# Reading the interface between a minibinder and a chemotaxis protein

The surface this binder covers on its target, a chemotaxis protein, is made mostly of beta strands, bordered by a bit of helix and some loops. It mixes hydrophobic side chains with acidic ones and the occasional arginine. The binder is a helical protein of 88 residues.

Target sequence: MSDDETDVLEFSLGAGRYCIDIAHVDEIVDAGEDVTPIPNSEQHVIGVVDLRGETTTVVDPRVKLGEDGAADGTRIVVLSDHDATGLLVDDVHEVEAVGEAALDESAASETTRGIIRRDDRFVVWVEPDALV

Starting binder: NDDERIREYDEVTRRFMMRKIRRLLLRLFRSGEISREELRNEAVAVRYVRGHSYAFQYFLRYVRHSPEARARFRRELREIIEEILRNN

Predicted structure:
């Protein structure tokens, strides 16, 4: 009963708030000035960073979410399910436990599972497979 | 070795890593991969965490960067272990 909640990592892109199931997240690292562009890459691919000797592809989630804004975020959310791939985001916030009843799936799409209504904001639950 | 800079974790990303550790240990315990006796031994539990991923290896180096950080980590890990054993 009390353990039917899902832990999600909340993050921001511009003024928007998003979340992702932490099962999909390996780690969170600072991007800084380290992202190296890749020639002839797909539109959503920003470039690469070196993480402990391995090349990690950095993806801009704004592109597939259809959001405006520059790809100048400061954090990389490294994904568990996609080899050496991370999402460039503006900032990360607290991990929160979210109950099934809080999720409004009527707004679901290819990129989103739905929307979570909090007292002070709406949070879009994203599907990382659709963003890479 | 001693000159290698330890990766910095702010509070949000540190708490994220601790939540991941909790979920890992709980999964391993429920699946039988770690026994009740093993989980009760903090050093053994840490060995399972260290062996799971490079991200955990680097995080464990961070939590040892000072006596204060080490003490906090041990307290929080003990709380996680006790909760798992109490509720399962």
């Amino acid at each position: 009963m009390s353990d039917d909640e899902t832990d999600v990592l909340e993050f921001s892109l511009g003024a928007g708030r998003y979340c992702i199931d932490i099962a999909h997240v390996d780690e969170i690292v600072d991007a800084g000035e380290d992202v190296t562009p890749i020639p002839n890459s797909e539109q959503h691919v920003i470039g690469v960073v070196d993480l402990r000797g391995e090349t990690t592809t950095v993806v801009d989630p704004r592109v597939k979410l259809g959001e405006d804004g520059a790809a100048d975020g400061t954090r990389i959310v490294v994904l568990s399910d996609h080899d050496a791939t991370g999402l460039l985001v503006d900032d990360v916030h607290e991990v929160e436990a979210v109950g099934e009843a809080a999720l409004d799936e009527s707004a679901a799409s290819e990129t989103t599972r739905g929307i979570i209504r909090r007292d002070d904001r709406f949070v879009v639950w994203v599907e990382p497979d659709a963003l890479v | 070795n001693d000159d290698e800079r330890i990766r910095e974790y702010d509070e949000v990303t540190r708490r994220f890593m601790m939540r991941k550790i909790r979920r890992l240990l709980l999964r391993l315990f429920r699946s039988g991969e770690i026994s009740r006796e093993e989980l009760r031994n903090e050093a053994v539990a840490v060995r399972y965490v260290r062996g799971h991923s490079y991200a955990f290896q680097y995080f464990l180096r961070y939590v040892r960067h000072s006596p204060e950080a080490r003490a906090r980590f041990r307290r929080e890990l003990r709380e996680i272990i006790e909760e798992i054993l109490r509720n399962n």

The binder's first helix lies across target residues I22, I28, V92 and V95. The loop before it reaches the target's E27 and R75, and the fourth helix rests against the target's E27 and R52.

None of these binders has been made or tested in a lab, so all structures and binding effects are predictions. Each round compares a variant with the parent sequence, meaning the best design up to that point. Changes are always to the binder.

## Where the first helix crosses the target

Round 1. Binder V12 sits against the target's V92 and H93. What happens with V to Y at position 12?

Prediction: The modelled interaction gets much weaker. The variant cannot be placed reliably on the target, perhaps because tyrosine is too bulky for the space valine fills.

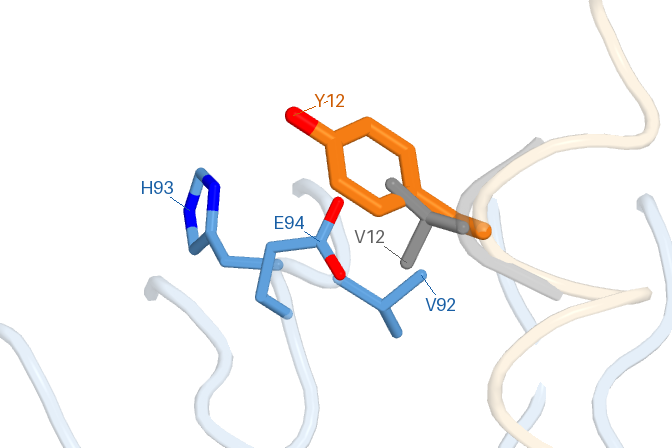
V to Y at position 12, laid onto the parent's pose, with the old side chain gray, the new one orange and target V92, H93 and E94 blue. These views use one predicted model apiece and draw its polar contacts as dashes; the text counts only contacts that most of the models share.

Round 2. Binder K20 touches target I22 and hydrogen bonds to the backbone of I22 and V25. Binder R23 pairs with target D21 and also touches I22, while binder R30 just grazes target D3. What if we combine K to S at position 20, R to L at position 23 and R to Y at position 30?

Prediction: The result is a far weaker modelled interaction, with no dependable bound arrangement. Removing positive charges beside an acidic surface may be costly, but no single change can be blamed.

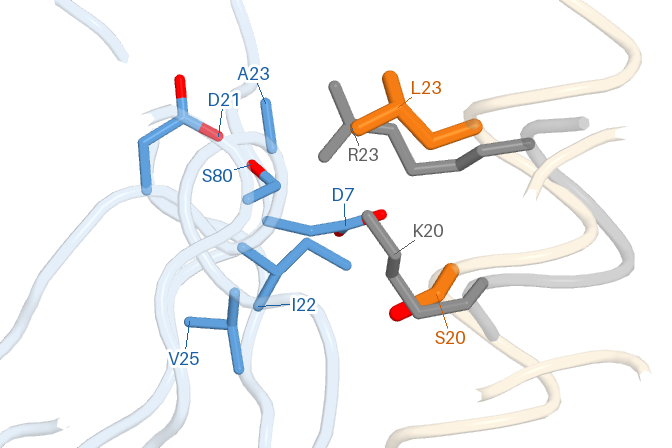
R to L at position 23 and K to S at position 20, near target D7, D21, I22 and V25.

Round 3. How does K to V at position 20 fare alone, replacing the lysine that bonds to the target backbone?

Prediction: It greatly weakens the modelled interaction, and the binder's placement becomes uncertain. Valine's side chain cannot donate hydrogen bonds, a likely reason.

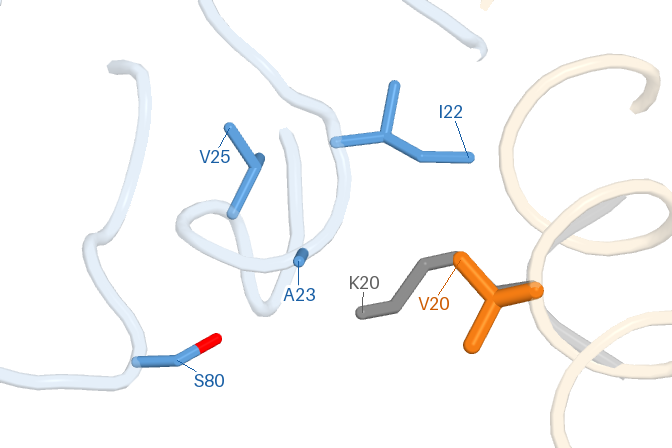
V replacing K at position 20, overlaid on the parent's pose beside target I22, A23 and V25.

Round 4. Binder K20 also leans on the hydrophobic I22 of the target. What about K to L at position 20?

Prediction: Here too the modelled interaction is much weaker, and no clear pose emerges. Hydrophobic contact apparently cannot stand in for lysine's charged tip.

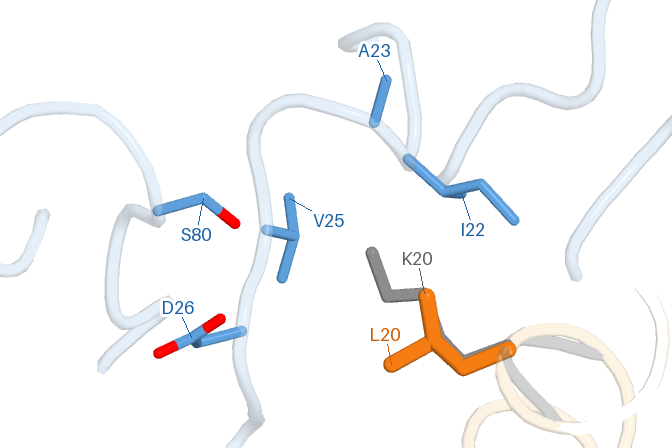
K to L at position 20, shown on the parent's pose with target I22, V25 and D26.

Round 5. Binder R15 forms a salt bridge with target E94. What does R to Y at position 15 do?

Prediction: The modelled interaction gets weaker. There is no trustworthy pose to inspect, but a neutral tyrosine cannot keep the salt bridge, which may explain the loss.

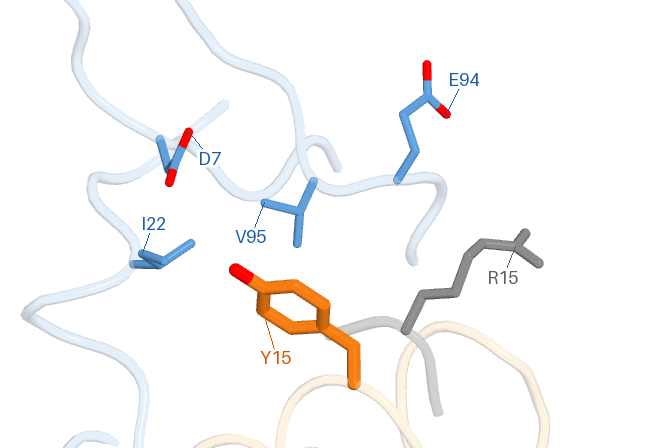
R to Y at position 15, with target D7, I22, E94 and V95.

Round 6. Binder V12 meets target V92 and H93, binder K20 holds the target backbone, and binder R30 brushes target D3. What follows from V to I at position 12, K to W at position 20 and R to Y at position 30?

Prediction: Together they make the modelled interaction far weaker and leave the pose unresolved. Given rounds 3 and 4, losing the lysine could be enough, so this says little about the other two changes.

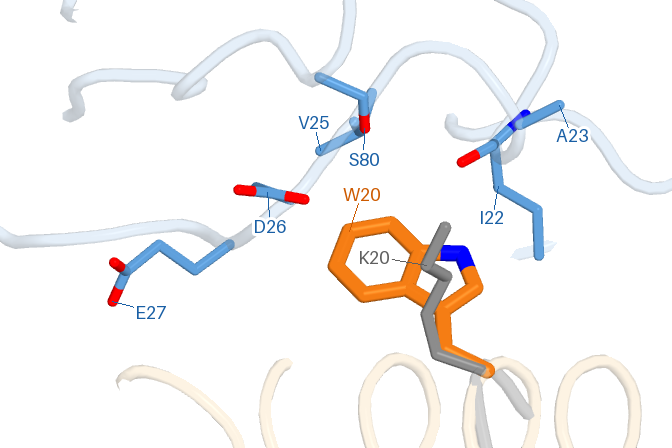
K to W at position 20, laid onto the parent's pose near target I22, V25, D26 and E27.

Round 7. Binder F16 lies in the middle of the site, against target I22, V25, D26, E27, I28 and V95. How does F to W at position 16 compare?

Prediction: A much weaker modelled interaction results, without a convincing pose. The larger ring system probably does not fit such a closely surrounded spot.

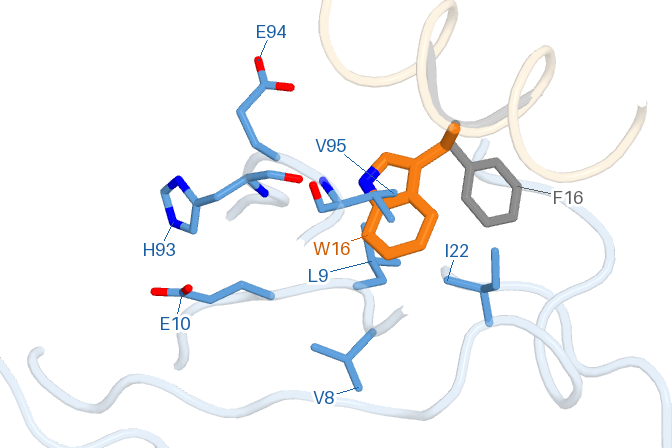
F to W at position 16, overlaid on the parent's pose among target L9, I22, H93, E94 and V95.

Round 8. Back at the binder lysine that meets target I22 and V25, what is the effect of K to I at position 20?

Prediction: The modelled interaction weakens sharply, and the placement is again unreliable. Like valine and leucine, isoleucine offers backbone carbonyls no side-chain hydrogen bond, which seems to be the shared problem.

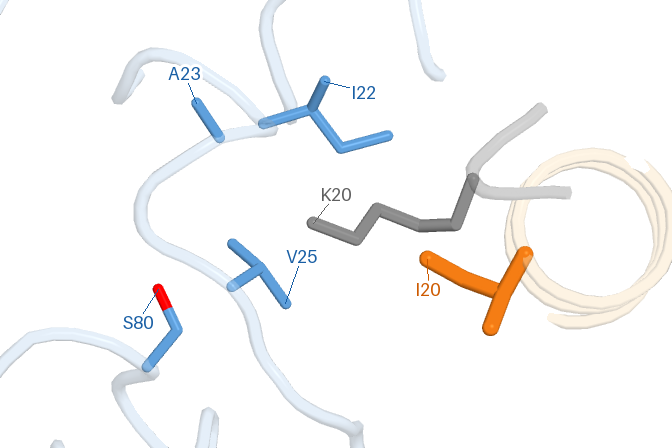
K to I at position 20, beside target I22, A23 and V25.

Round 9. The parent sequence is still the starting one, with binder R15 paired to target E94. What happens with R to K at position 15?

Prediction: The modelled interaction gets much stronger, and this variant becomes the parent sequence. K15 keeps the salt bridge, and it also rests against target V95 and hydrogen bonds to its backbone. The shorter side chain plausibly positions its charge to serve both partners. Elsewhere, binder R23 gains contact with target A23, while binder F16 loses its packing against target V95, and binder R19 its packing against target D7 and I22.

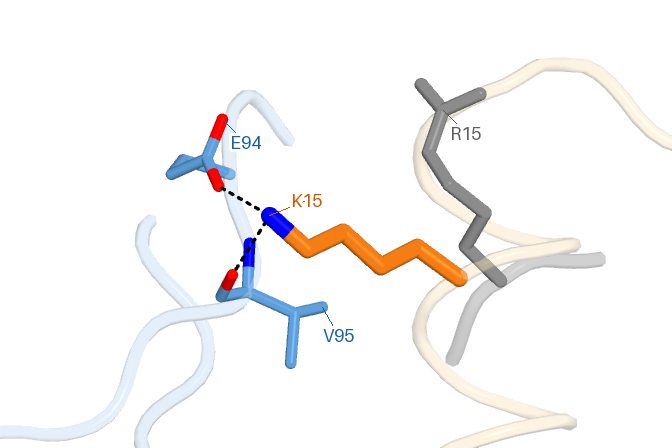
R to K at position 15, with target E94 and V95.

## The target's arginines and the neighbouring strands

Round 10. Binder D10, in the loop before the first helix, makes a salt bridge with target R75. What does D to E at position 10 bring?

Prediction: It leaves the modelled interaction far weaker, with no well-defined pose. The charge is the same, so glutamate's extra length or its different backbone preferences may not suit this loop.

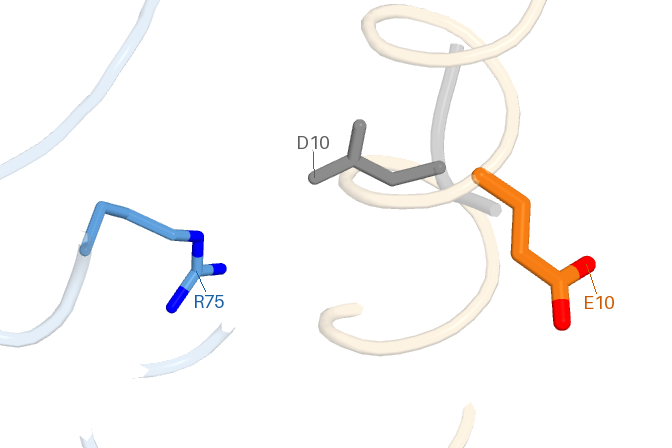
D to E at position 10, beside target R75.

Round 11. On the binder's fourth helix, Y58 lies against target R52. What about Y to D at position 58?

Prediction: The modelled interaction gets stronger, so D58 joins K15 in the parent sequence. The aspartate forms a salt bridge with target R52, and binder Y54 now touches that arginine too. These gains seem to outweigh placing a negative charge near target E27.

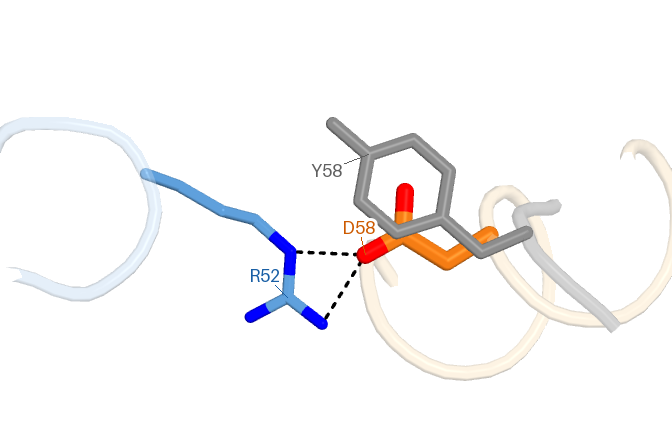
Y to D at position 58, beside target R52.

Round 12. With binder Y54 resting on target R52, how does Y to R at position 54 fare?

Prediction: The modelled interaction is about the same, and the parent sequence keeps its tyrosine. The new arginine still touches target R52 and forms a salt bridge with the target's E54. Repulsion between the arginines may cancel that attraction.

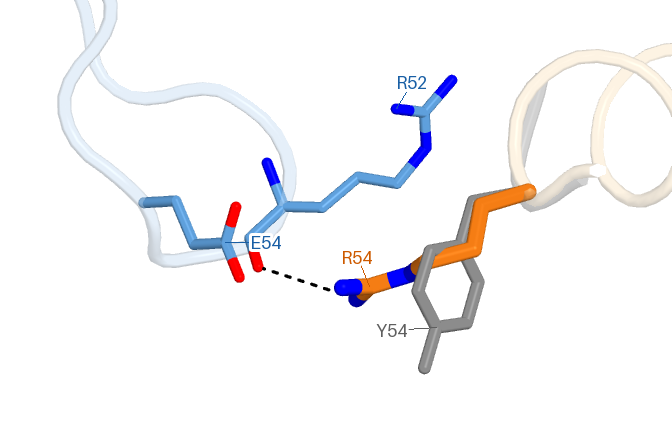
Y to R at binder position 54, with target R52 and E54.

Round 13. In the current parent sequence, V12 contacts target V92, H93 and E94. What comes of V to F at position 12?

Prediction: This change weakens the modelled interaction. The ring keeps those contacts and reaches target L9, while binder F16, M17 and D58 gain packing against target V95, E27 and R52, respectively. However, binder K15 loses its hold on target E94 and V95. The extra bulk appears to cost more at K15 than it earns elsewhere.

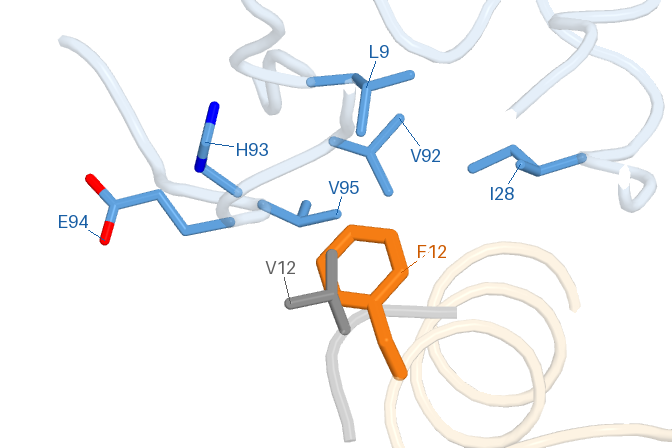
V to F at position 12, among target L9, V92, H93, E94 and V95.

Round 14. Binder K20 still bonds to the backbone of target I22 and V25. What if its charge is reversed, with K to E at position 20?

Prediction: The modelled interaction becomes much weaker, and the binder has no settled placement. Glutamate would probably face carbonyl oxygens with a negative charge and no hydrogen to donate.

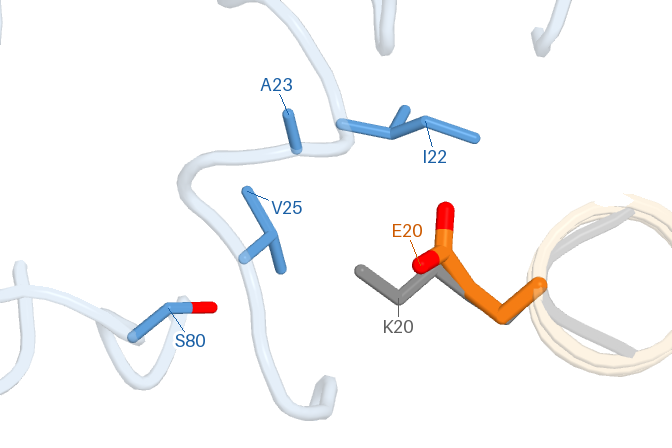
K to E at position 20, shown on the parent's pose near target I22, A23 and V25.

Round 15. Binder Y54 touches the positively charged R52 of the target. What does Y to E at position 54 do?

Prediction: There is little difference in the modelled interaction, and the change is not kept. Glutamate lies against target R52 without forming a salt bridge, suggesting that this contact cares little about charge.

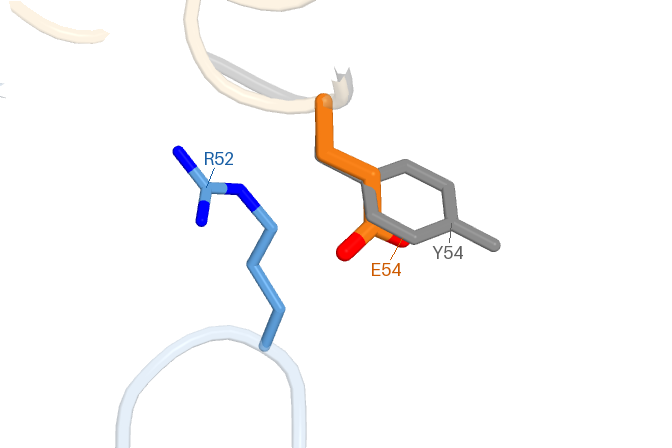
Y to E at position 54, next to target R52.

Round 16. Returning to the binder aspartate paired with target R75, what happens with D to T at position 10?

Prediction: The modelled interaction gets far weaker. Threonine makes no lasting contact with the target. Taken with round 10, this suggests that both aspartate's charge and its shape matter.

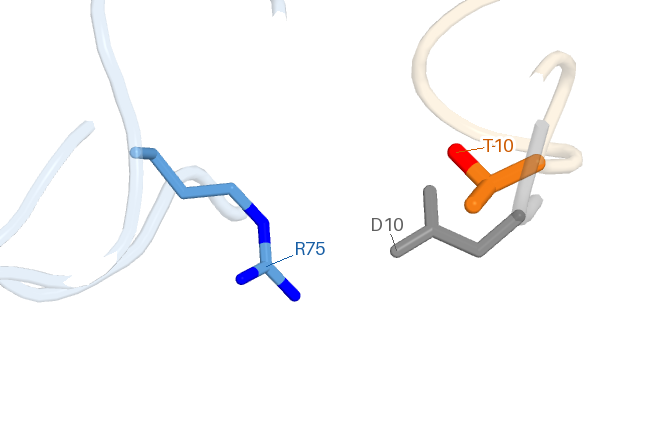
D to T at position 10, with target R75.

Round 17. Binder T13 sits on target I28. How does T to Q at position 13 compare?

Prediction: The modelled interaction holds roughly steady, so threonine stays. Glutamine keeps the packing and adds hydrogen bonds to target R75 and the backbone of target I28. The contacts alone do not explain the lack of gain.

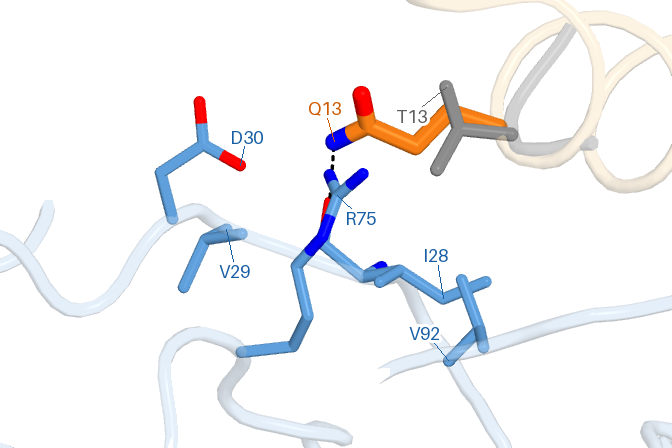
T to Q at position 13, near target I28, V29 and R75.

## The edges of the site

Round 18. Binder R14 and R22 have no consistent contact with the target, while binder Y54 touches target R52. What follows from R to F at position 14, R to A at position 22 and Y to L at position 54?

Prediction: The combination strengthens the modelled interaction, and all three changes enter the parent sequence. F14 still has no steady partner, L54 stays against target R52, and A22 touches target M1. Binder I84 also meets M1 and binder E83 hydrogen bonds to its backbone, while binder R23 loses contact with target I22. The small alanine may make room for the target's N terminus, but the credit cannot be assigned to any one change.

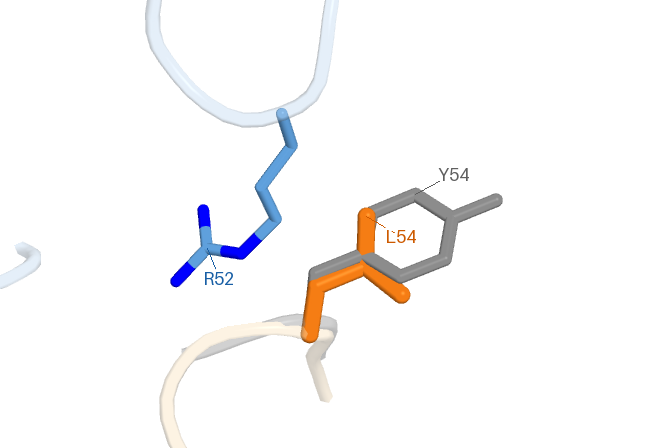
Y to L at position 54, beside target R52.

Round 19. On the binder's fifth helix, E83 bonds to the backbone of target M1. What is the effect of E to D at position 83?

Prediction: The modelled interaction is essentially unchanged, and the parent sequence keeps E83. Aspartate makes no stable target contact, and binder I84 also lets go of target M1. Those particular contacts therefore seem to contribute little.

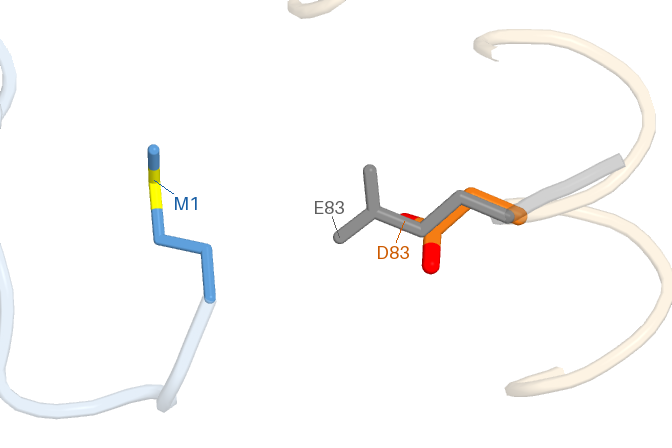
E to D at position 83, with target M1.

## What this surface asks of a binder

The best-ranked design is the one from round 18, with a modelled interaction much stronger than that of the starting binder. It carries F14, K15, A22, L54 and D58.

Final binder: NDDERIREYDEVTFKFMMRKIARLLLRLFRSGEISREELRNEAVAVRYVRGHSLAFQDFLRYVRHSPEARARFRRELREIIEEILRNN

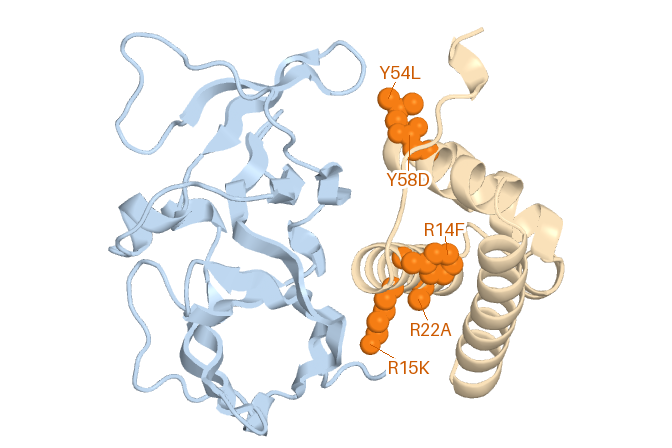
The whole final complex, with the target pale blue, the binder pale orange and side chains that differ from the start as orange spheres.

The predictions favor an interface carried by the binder's first helix and the loop before it. They favor aspartate at position 10 for target R75, lysine at position 15 for target E94 and the V95 backbone, and lysine at position 20 for the backbone of target I22 and V25. Shape seems to count alongside charge, since lysine outranks arginine at 15 and aspartate outranks glutamate at 10.

Between these polar anchors, the preferred hydrophobic residues are valine at position 12 and phenylalanine at position 16. On the fourth helix, aspartate at position 58 suits target R52, while position 54 accepts quite different side chains. F14, A22 and L54 are supported only as a set.

The predictions argue against aromatic rings at positions 12 and 15, a larger ring at 16, and hydrophobic or acidic replacements at 20. They also caution against judging a change by its new contacts alone, because it may disturb a more useful interaction nearby.